# Recognition of a Runella DUF2493 domain by a helical minibinder

A single tryptophan, carried on a β-strand, distinguished the binding site of this DUF2493 domain-containing protein from Runella. The rest of the site was formed mainly by a neighbouring strand and a helical face rich in aliphatic side chains. All structures and binding effects described here were computed, and none was measured.

Target sequence: MRTAIIGTRTANTKHYTQLCKMCDVLATLGGITEVISGGASGADALAERYAKENGLKITVIPADWKTHGKAAGPMRNTEIIEACDQVVALWDGKSTGTADTIRKAKQAGKQVYILRYDETPKVGEQMTLF

Starting minibinder, 67 residues: QEEDDDQRSTFVQIFEKMFKKYKQASPKKKKKIKKLMKEFYKFVKKVTGDKELLKYLEKKLEEVEKD

Predicted structure:
């Protein structure tokens, strides 16, 4: 399946471990033939890393800010959803760009798998990914 | 909250896909799928404190163990 891996720009190496575990399960269930990334930092960079480490085809669809200004992000998200069969999202629950892509995927009838994580800075002994 | 439901739905959907494949699999493949379901349960337990979800997944695993 062509798999869009999307999410919040603050996603980091800790989230990569969990992304890998979920994507490996999905690969076992239905296969992953291609990763689609938005070309930004955070989750998009982790998507490209996952594709590279697993020998998967990668397609990068960046926003064209010069041409479309503020509309570039939403337009790129539409292109991402049109190019994929399923979506994996790393989401802090707050990013509106990630929310837009999730909404579009659901409206297009595409399967969406969401890993939530908490951006709260580590304090003492307590840190969670959601 | 609707956002928590999205992740809960994610884990349920993946687990149900594994369970469906388990039910349809040969005895040899059933063993492999059962191991995958147990590993996924451990992953979910590390990611979330959602006790109702974990109880649901545990109950499904008990069904697999009895088969």
């Amino acid at each position: 399946m062509r798999t869009a891996i999307i999410g919040t720009r603050t996603a980091n190496t800790k989230h990569y471990t969990q992304l890998c575990k979920m994507c490996d399960v999905l690969a076992t269930l239905g296969g992953i033939t291609e990763v689609i990334s938005g070309g930004a930092s955070g989750a998009d960079a982790l998507a490209e890393r996952y594709a590279k480490e697993n020998g998967l085809k990668i397609t990068v669809i960046p926003a064209d800010w010069k041409t479309h200004g503020k509309a570039a992000g939403p337009m790129r998200n539409t292109e991402i959803i049109e190019a994929c069969d399923q979506v994996v999202a790393l989401w802090d629950g707050k990013s509106t760009g990630t929310a837009d892509t999730i909404r579009k995927a659901k409206q297009a009838g595409k399967q969406v798998y969401i890993l939530r994580y908490d951006e709260t800075p580590k304090v003492g002994e307590q840190m969670t990914l959601f | 909250q609707e956002e928590d439901d999205d992740q809960r739905s994610t884990f349920v959907q993946i687990f149900e896909k594994m369970f469906k494949k388990y039910k349809q699999a040969s005895p040899k493949k059933k063993k492999k799928i059962k191991k995958l379901m147990k590993e996924f349960y451990k992953f979910v337990k590390k990611v979330t404190g959602d006790k109702e979800l974990l109880k649901y997944l545990e109950k499904k695993l008990e069904e697999v163990e009895k088969d």

The binder's first helix ran from the target's Trp91, along the strand bearing Tyr113 to Arg116, to Leu29. Its second helix lay against the target's helical face, from Gln18 to Thr28. Each design was made from, and compared with, the current lead.

## Q13T/M18I

Computed binding went up with Q13T/M18I. In the first helix, Thr13 gave up glutamine's hydrogen bond to the target's Gln111, and Ile18 kept methionine's contact with the target's Leu29 but not with Val25. Elsewhere, binder Thr10 gained packing against Ile114, and Val47 against the target's Gln18. The shorter side chains may have let the helices settle closer. This design became the current lead.

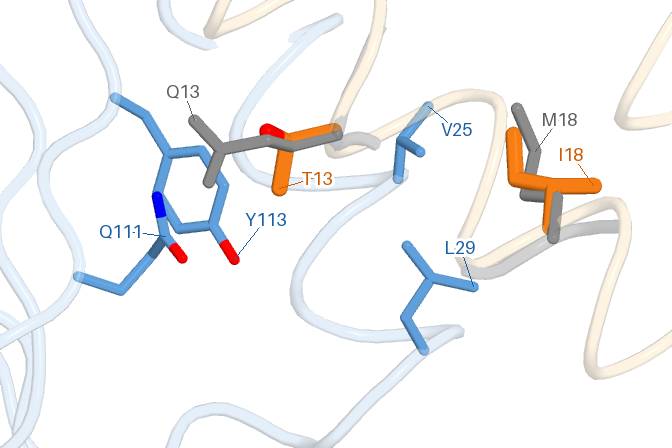
M18I and Q13T beside target Val25, Leu29, Gln111 and Tyr113, with old side chains gray, new ones orange and target residues blue. These views use one predicted model apiece and draw its polar contacts as dashes; only those that persist from model to model count as bonds in the text.

## Q7R/I18L

Q7R/I18L lowered computed binding. Arg7 still lay against the target's Arg116 but lacked glutamine's hydrogen bond to its backbone, and it brought two positive groups together. Leu18 reached the target's Val25 as well as Leu29, so position 7 seemed the likelier liability.

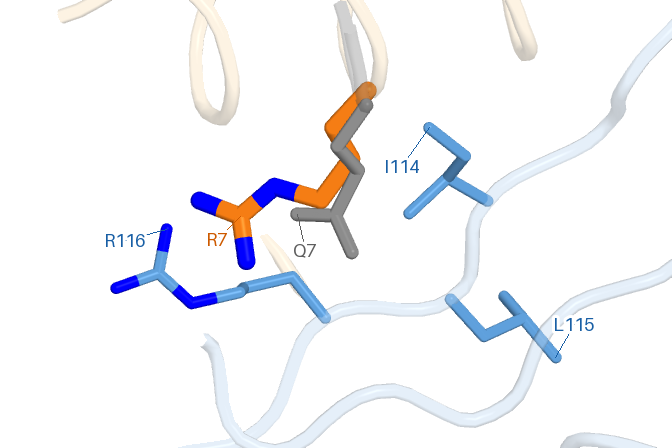
Q7R beside target Ile114, Leu115 and Arg116.

## I14L/F40L

With I14L/F40L, computed binding fell steeply. Ile14 had nestled among the target's Met22, Leu26 and Tyr113, and leucine lost Leu26. In the second helix, Leu40 only grazed the target's Val25, which phenylalanine had covered. Both mutations preserved hydrophobicity, suggesting that shape mattered too.

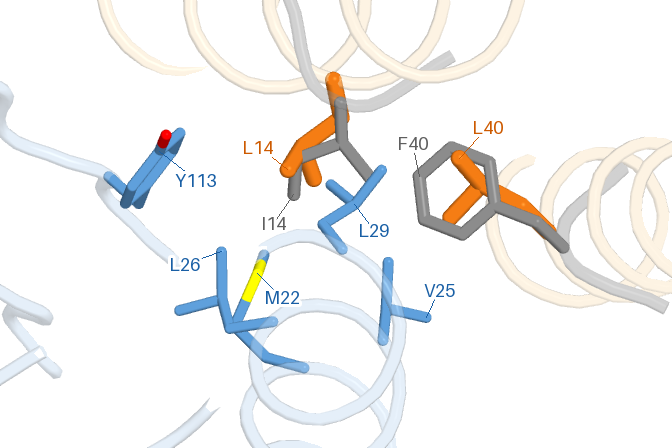
I14L and F40L with target Met22, Val25, Leu26, Leu29 and Tyr113.

## E3D/V47L

E3D/V47L left computed binding essentially unchanged. The shorter Asp3 lost glutamate's packing on the target's Trp91 and its salt bridge to Arg116, while Leu47 met the target's Gln18 as valine had. The salt bridge appeared dispensable, and the current lead was retained.

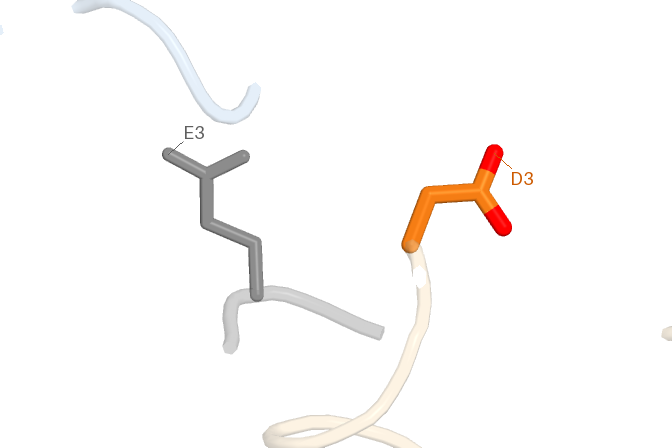
E3D, with the old binder laid onto the new pose and no target residue near enough to draw.

## K17E/F43I

A large drop in computed binding followed K17E/F43I. Glu17 rested on the target's Leu29 just as lysine had, despite the reversed charge. Phe43 had spanned the target's Gln18, Lys21 and Met22, whereas isoleucine reached only Lys21. Losing the broad ring was the more plausible cause.

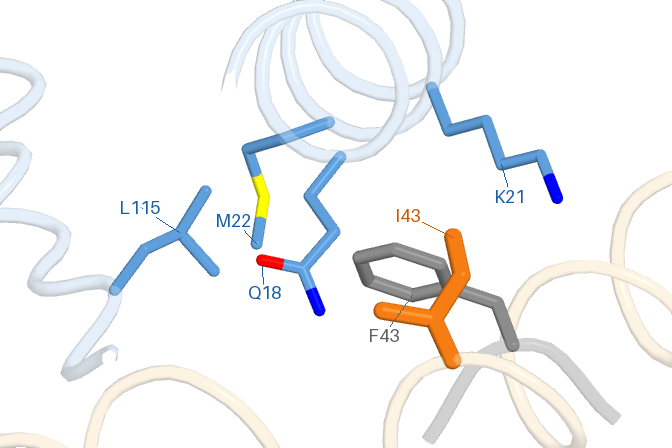
F43I facing target Gln18, Lys21, Met22 and Leu115.

## D6F/F43N

Computed binding went down sharply for D6F/F43N. The mutations removed the aspartate that had paired with the target's Lys106 and put a small polar amide in place of the Phe43 ring. The complex could not be modelled reliably, so no new contacts were available to explain the result.

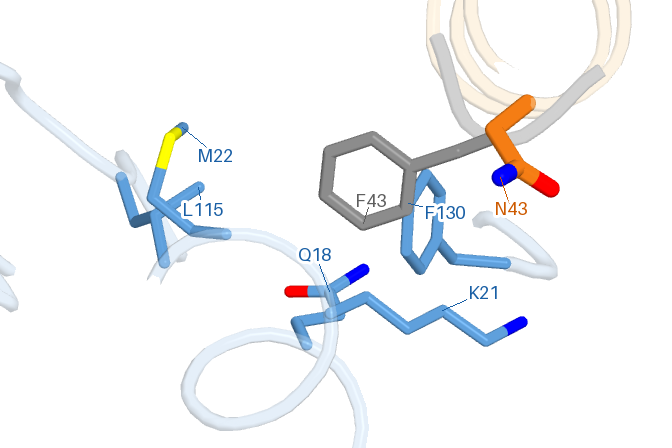
F43N with target Gln18, Lys21, Met22 and Leu115.

## K21M/F43P

K21M/F43P cut computed binding severely. Binder Met21 preserved lysine's packing on the target's Leu29, but Pro43 held no lasting contact. Proline lacks an amide hydrogen and may have distorted the second helix. The first helix also suffered, with Thr10, Phe11 and Ile14 parting from the target's Ile114, Leu115 and Leu26, respectively.

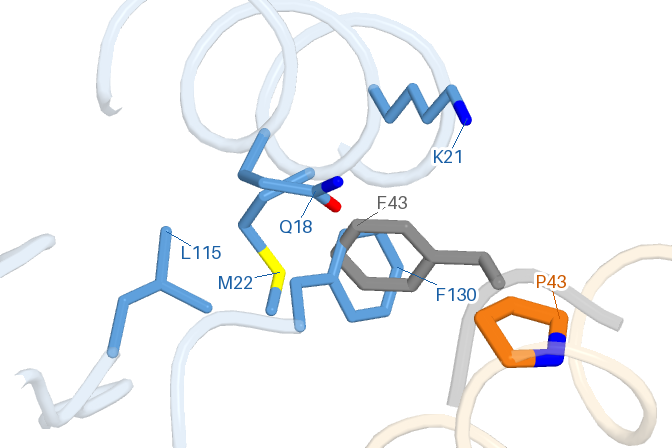
F43P with target Gln18, Lys21, Met22 and Leu115.

## L36F/F40M

For L36F/F40M, computed binding was much lower. Phe36 added the target's Val25 to leucine's contact with Thr28, and Met40 still touched Val25. However, binder Phe11 shifted from Leu115 to Met22, and Phe43 lost Met22. Moving the aromatic bulk one helical turn may have disturbed how both helices sat.

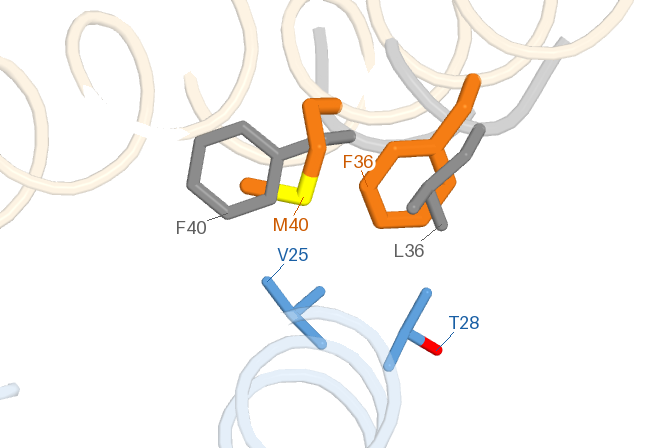
L36F and F40M against target Val25 and Thr28.

## T13H/V47A

Computed binding declined with T13H/V47A. His13 hydrogen-bonded to the target's Gln111 and packed against Tyr113, both of which threonine had merely brushed. Ala47 largely lost the target's Gln18. Either that loss outweighed the new contacts, or a larger residue at position 13 was itself unhelpful.

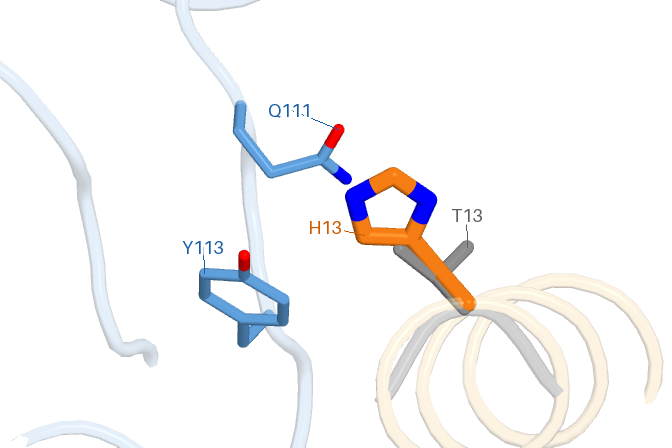
T13H beside target Gln111 and Tyr113.

## F11Y/V47I

F11Y/V47I sent computed binding down. Phe11 had packed on the target's Leu115, but tyrosine only skimmed it and Met22, perhaps because its hydroxyl suited these nonpolar neighbours poorly. Ile47 maintained valine's contact with the target's Gln18.

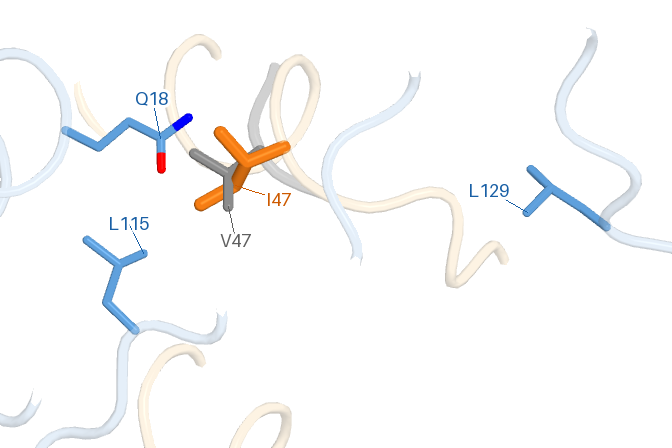
V47I near target Gln18, Leu115 and Leu129.

## F11L/F43W

The F11L/F43W design also went down in computed binding. Leu11 no longer held the target's Leu115. Trp43 kept phenylalanine's partners, reached Leu115 and hydrogen-bonded to the target's Gln18. The larger ring appeared to fit, but may not have compensated for the ring lost at position 11.

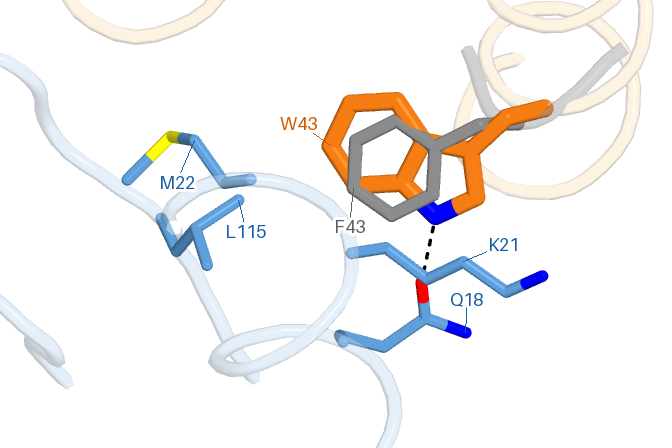
F43W against target Gln18, Lys21, Met22 and Leu115.

## E3S/F43H

Computed binding dropped heavily with E3S/F43H. Ser3 stayed against the target's Trp91 and replaced the salt bridge to Arg116 with a hydrogen bond. His43 retained the target's Gln18 and Lys21 but missed Met22. Since position 3 had tolerated change before, the smaller, more polar ring was the stronger suspect.

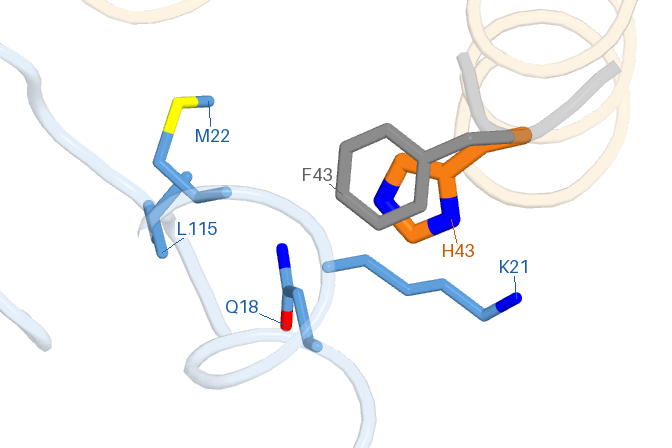
F43H against target Gln18, Lys21, Met22 and Leu115.

## D4W/I18G

D4W/I18G reduced computed binding. Asp4 had only brushed the target's Arg116, and tryptophan found no stable partner. Gly18 scarcely touched the target's Leu29, which binder Lys17 also released, although Leu36 now reached it. Glycine probably cost both nonpolar surface and helix stability.

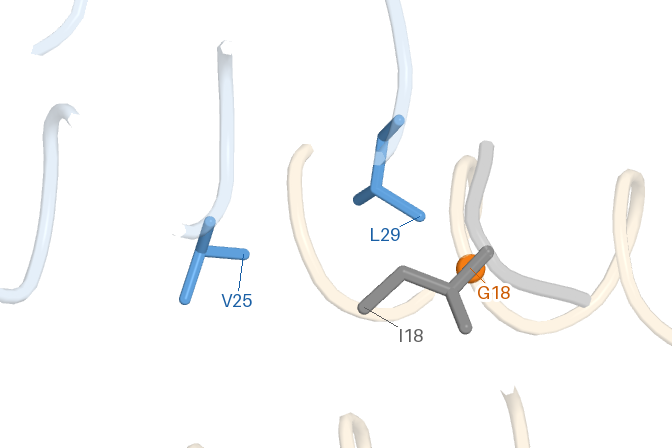
I18G opposite target Val25 and Leu29.

## D4N/K46H

Computed binding held level with D4N/K46H. Asn4 made no persistent contact. His46 removed a positive charge from beside the target's Lys21 and lightly touched Gln18. Relieving that apparent repulsion brought no evident benefit, and neither mutation was kept.

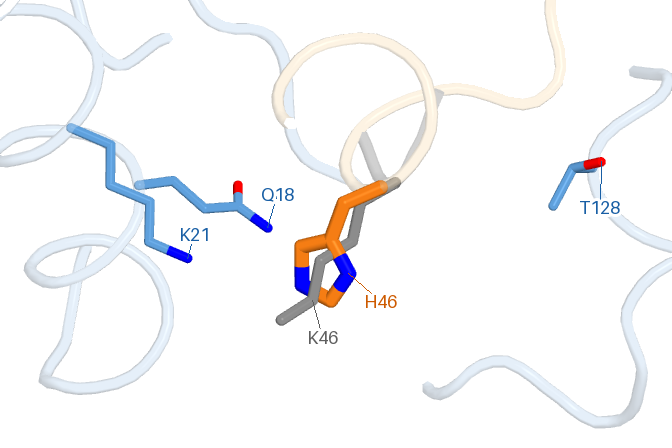
K46H near target Gln18, Lys21 and Thr128.

## T13S/I14L

T13S/I14L produced a steep fall in computed binding. Ser13 remained as marginal as threonine, and Leu14 this time kept the target's Met22, Leu26 and Tyr113. The contacts did not explain the loss, but a second large drop involving I14L suggested a preference for isoleucine's β-branched shape.

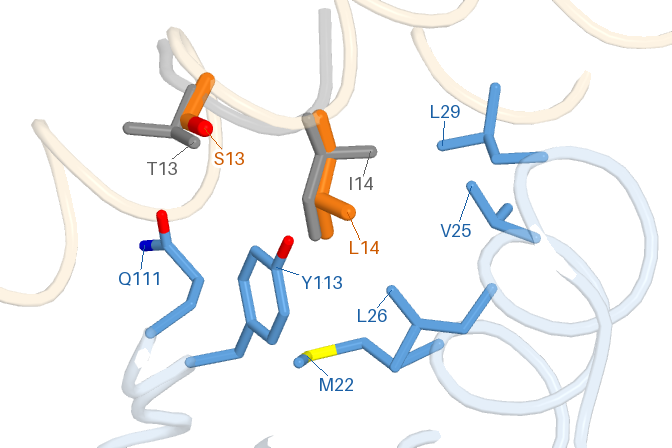
I14L and T13S with target Met22, Leu26, Gln111 and Tyr113.

## F40G/V47L

Computed binding went far down with F40G/V47L. Gly40 abandoned the target's Val25, and binder Leu36 and Phe43 lost Thr28 and Met22, respectively. Leu47 still met the target's Gln18 and had been tolerated earlier, which implicated removal of the Phe40 ring.

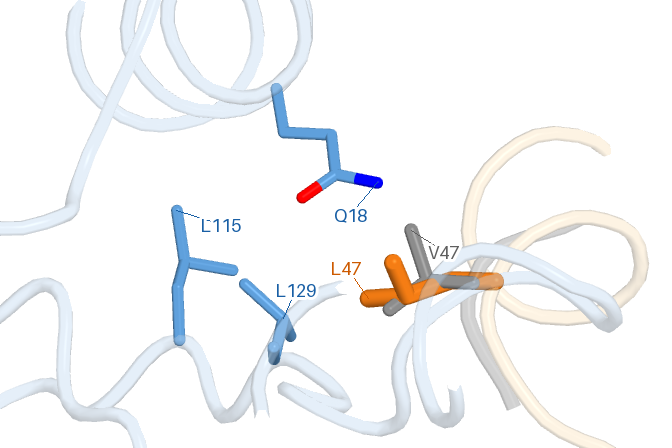
V47L near target Gln18, Leu115 and Leu129.

## D6M/K21Q

D6M/K21Q made no appreciable difference to computed binding. Met6 traded aspartate's salt bridge with the target's Lys106 for packing on Trp91, while keeping Ile114. Binder Gln21 stayed on the target's Leu29 and hydrogen-bonded to its backbone. Binder Asp4 paired with Arg116, but Thr10 lost its packing on Ile114. Gains and losses may have cancelled, and the current lead stood.

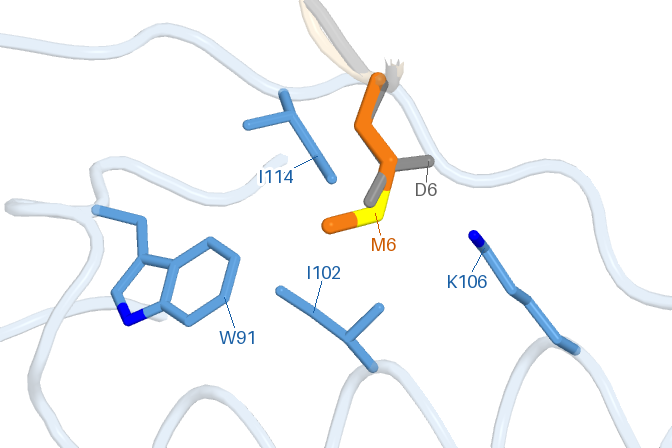
D6M among target Trp91, Ile102, Lys106 and Ile114.

## E3P/D6M

Computed binding rose with E3P/D6M. Pro3 packed against the target's Trp91 and Gly93, and binder Asp4 took over the salt bridge to Arg116. Met6 again exchanged Lys106 for Trp91, and this time Thr10 kept its packing on Ile114. Proline is readily accommodated at the start of a helix, and the two nonpolar side chains probably covered the indole better than two acids had. Neither was tested alone, and both passed into the current lead.

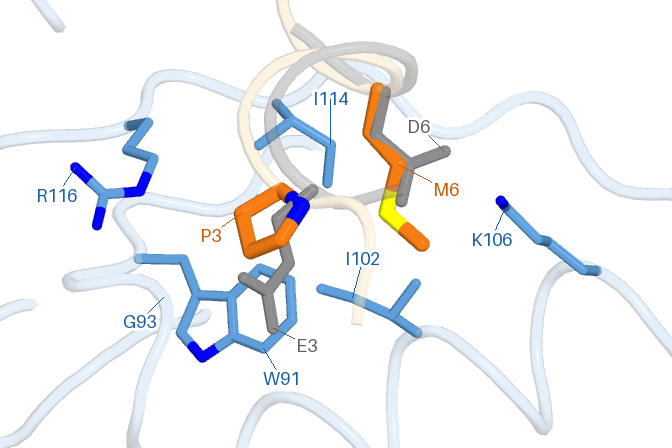
E3P and D6M around target Trp91, Gly93, Lys106, Ile114 and Arg116.

## K17Q/K38R

With K17Q/K38R, computed binding stayed about where it was. Gln17 kept lysine's packing on the target's Leu29 and added a hydrogen bond to Tyr113, perhaps too exposed to contribute much. Arg38, like the lysine before it, did not engage the target. Neither mutation was carried forward.

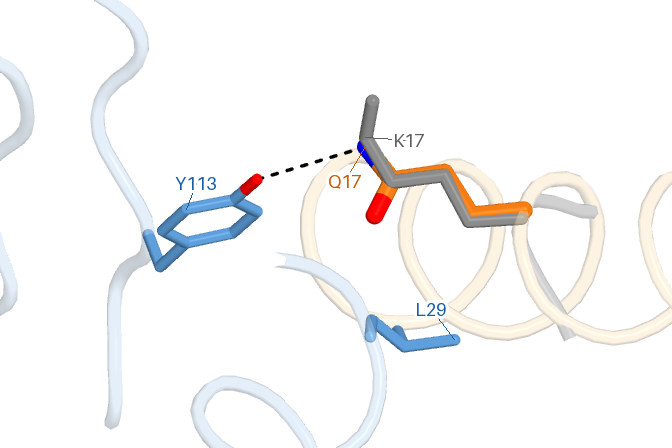
K17Q beside target Leu29 and Tyr113.

## The final design

The best design combined Q13T/M18I with E3P/D6M. Its interface was modelled with confidence, and its computed binding was far above that of the starting minibinder.

Final sequence: QEPDDMQRSTFVTIFEKIFKKYKQASPKKKKKIKKLMKEFYKFVKKVTGDKELLKYLEKKLEEVEKD

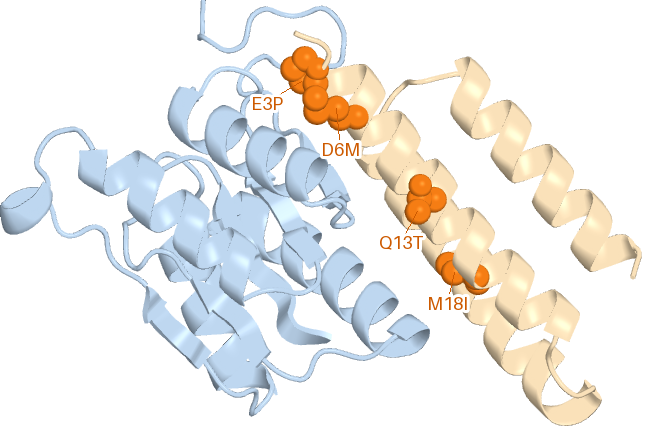
The final complex, with the target pale blue, the binder pale orange and side chains that differ from the start as orange spheres.

## What the target wanted from a binder

The predictions favored a hydrophobic centre of particular shape: binder Ile14 among the target's Met22, Leu26 and Tyr113, Phe11 on Leu115, Phe40 on Val25, and Phe43 across Gln18, Lys21 and Met22. Every design that replaced one of these lost computed binding, although each carried a second mutation.

Around that centre, the predictions favored nonpolar Pro3 and Met6 on the target's Trp91, a compact Thr13, Ile18 on Leu29, and valine or leucine at position 47. Binder Gln7 and Thr10 supplied hydrogen bonds to the target's backbone at Arg116 and Ile114, and Asp4 paired with the Arg116 side chain. Peripheral charges at binder positions 17, 21, 38 and 46 appeared negotiable.

The predictions argued against leucine at position 14, smaller or more polar replacements for the interface phenylalanines, glycine or proline in mid-helix, and arginine facing the target's Arg116. Extra side-chain hydrogen bonds did not by themselves signal higher computed binding, which seemed to depend more on close nonpolar fit.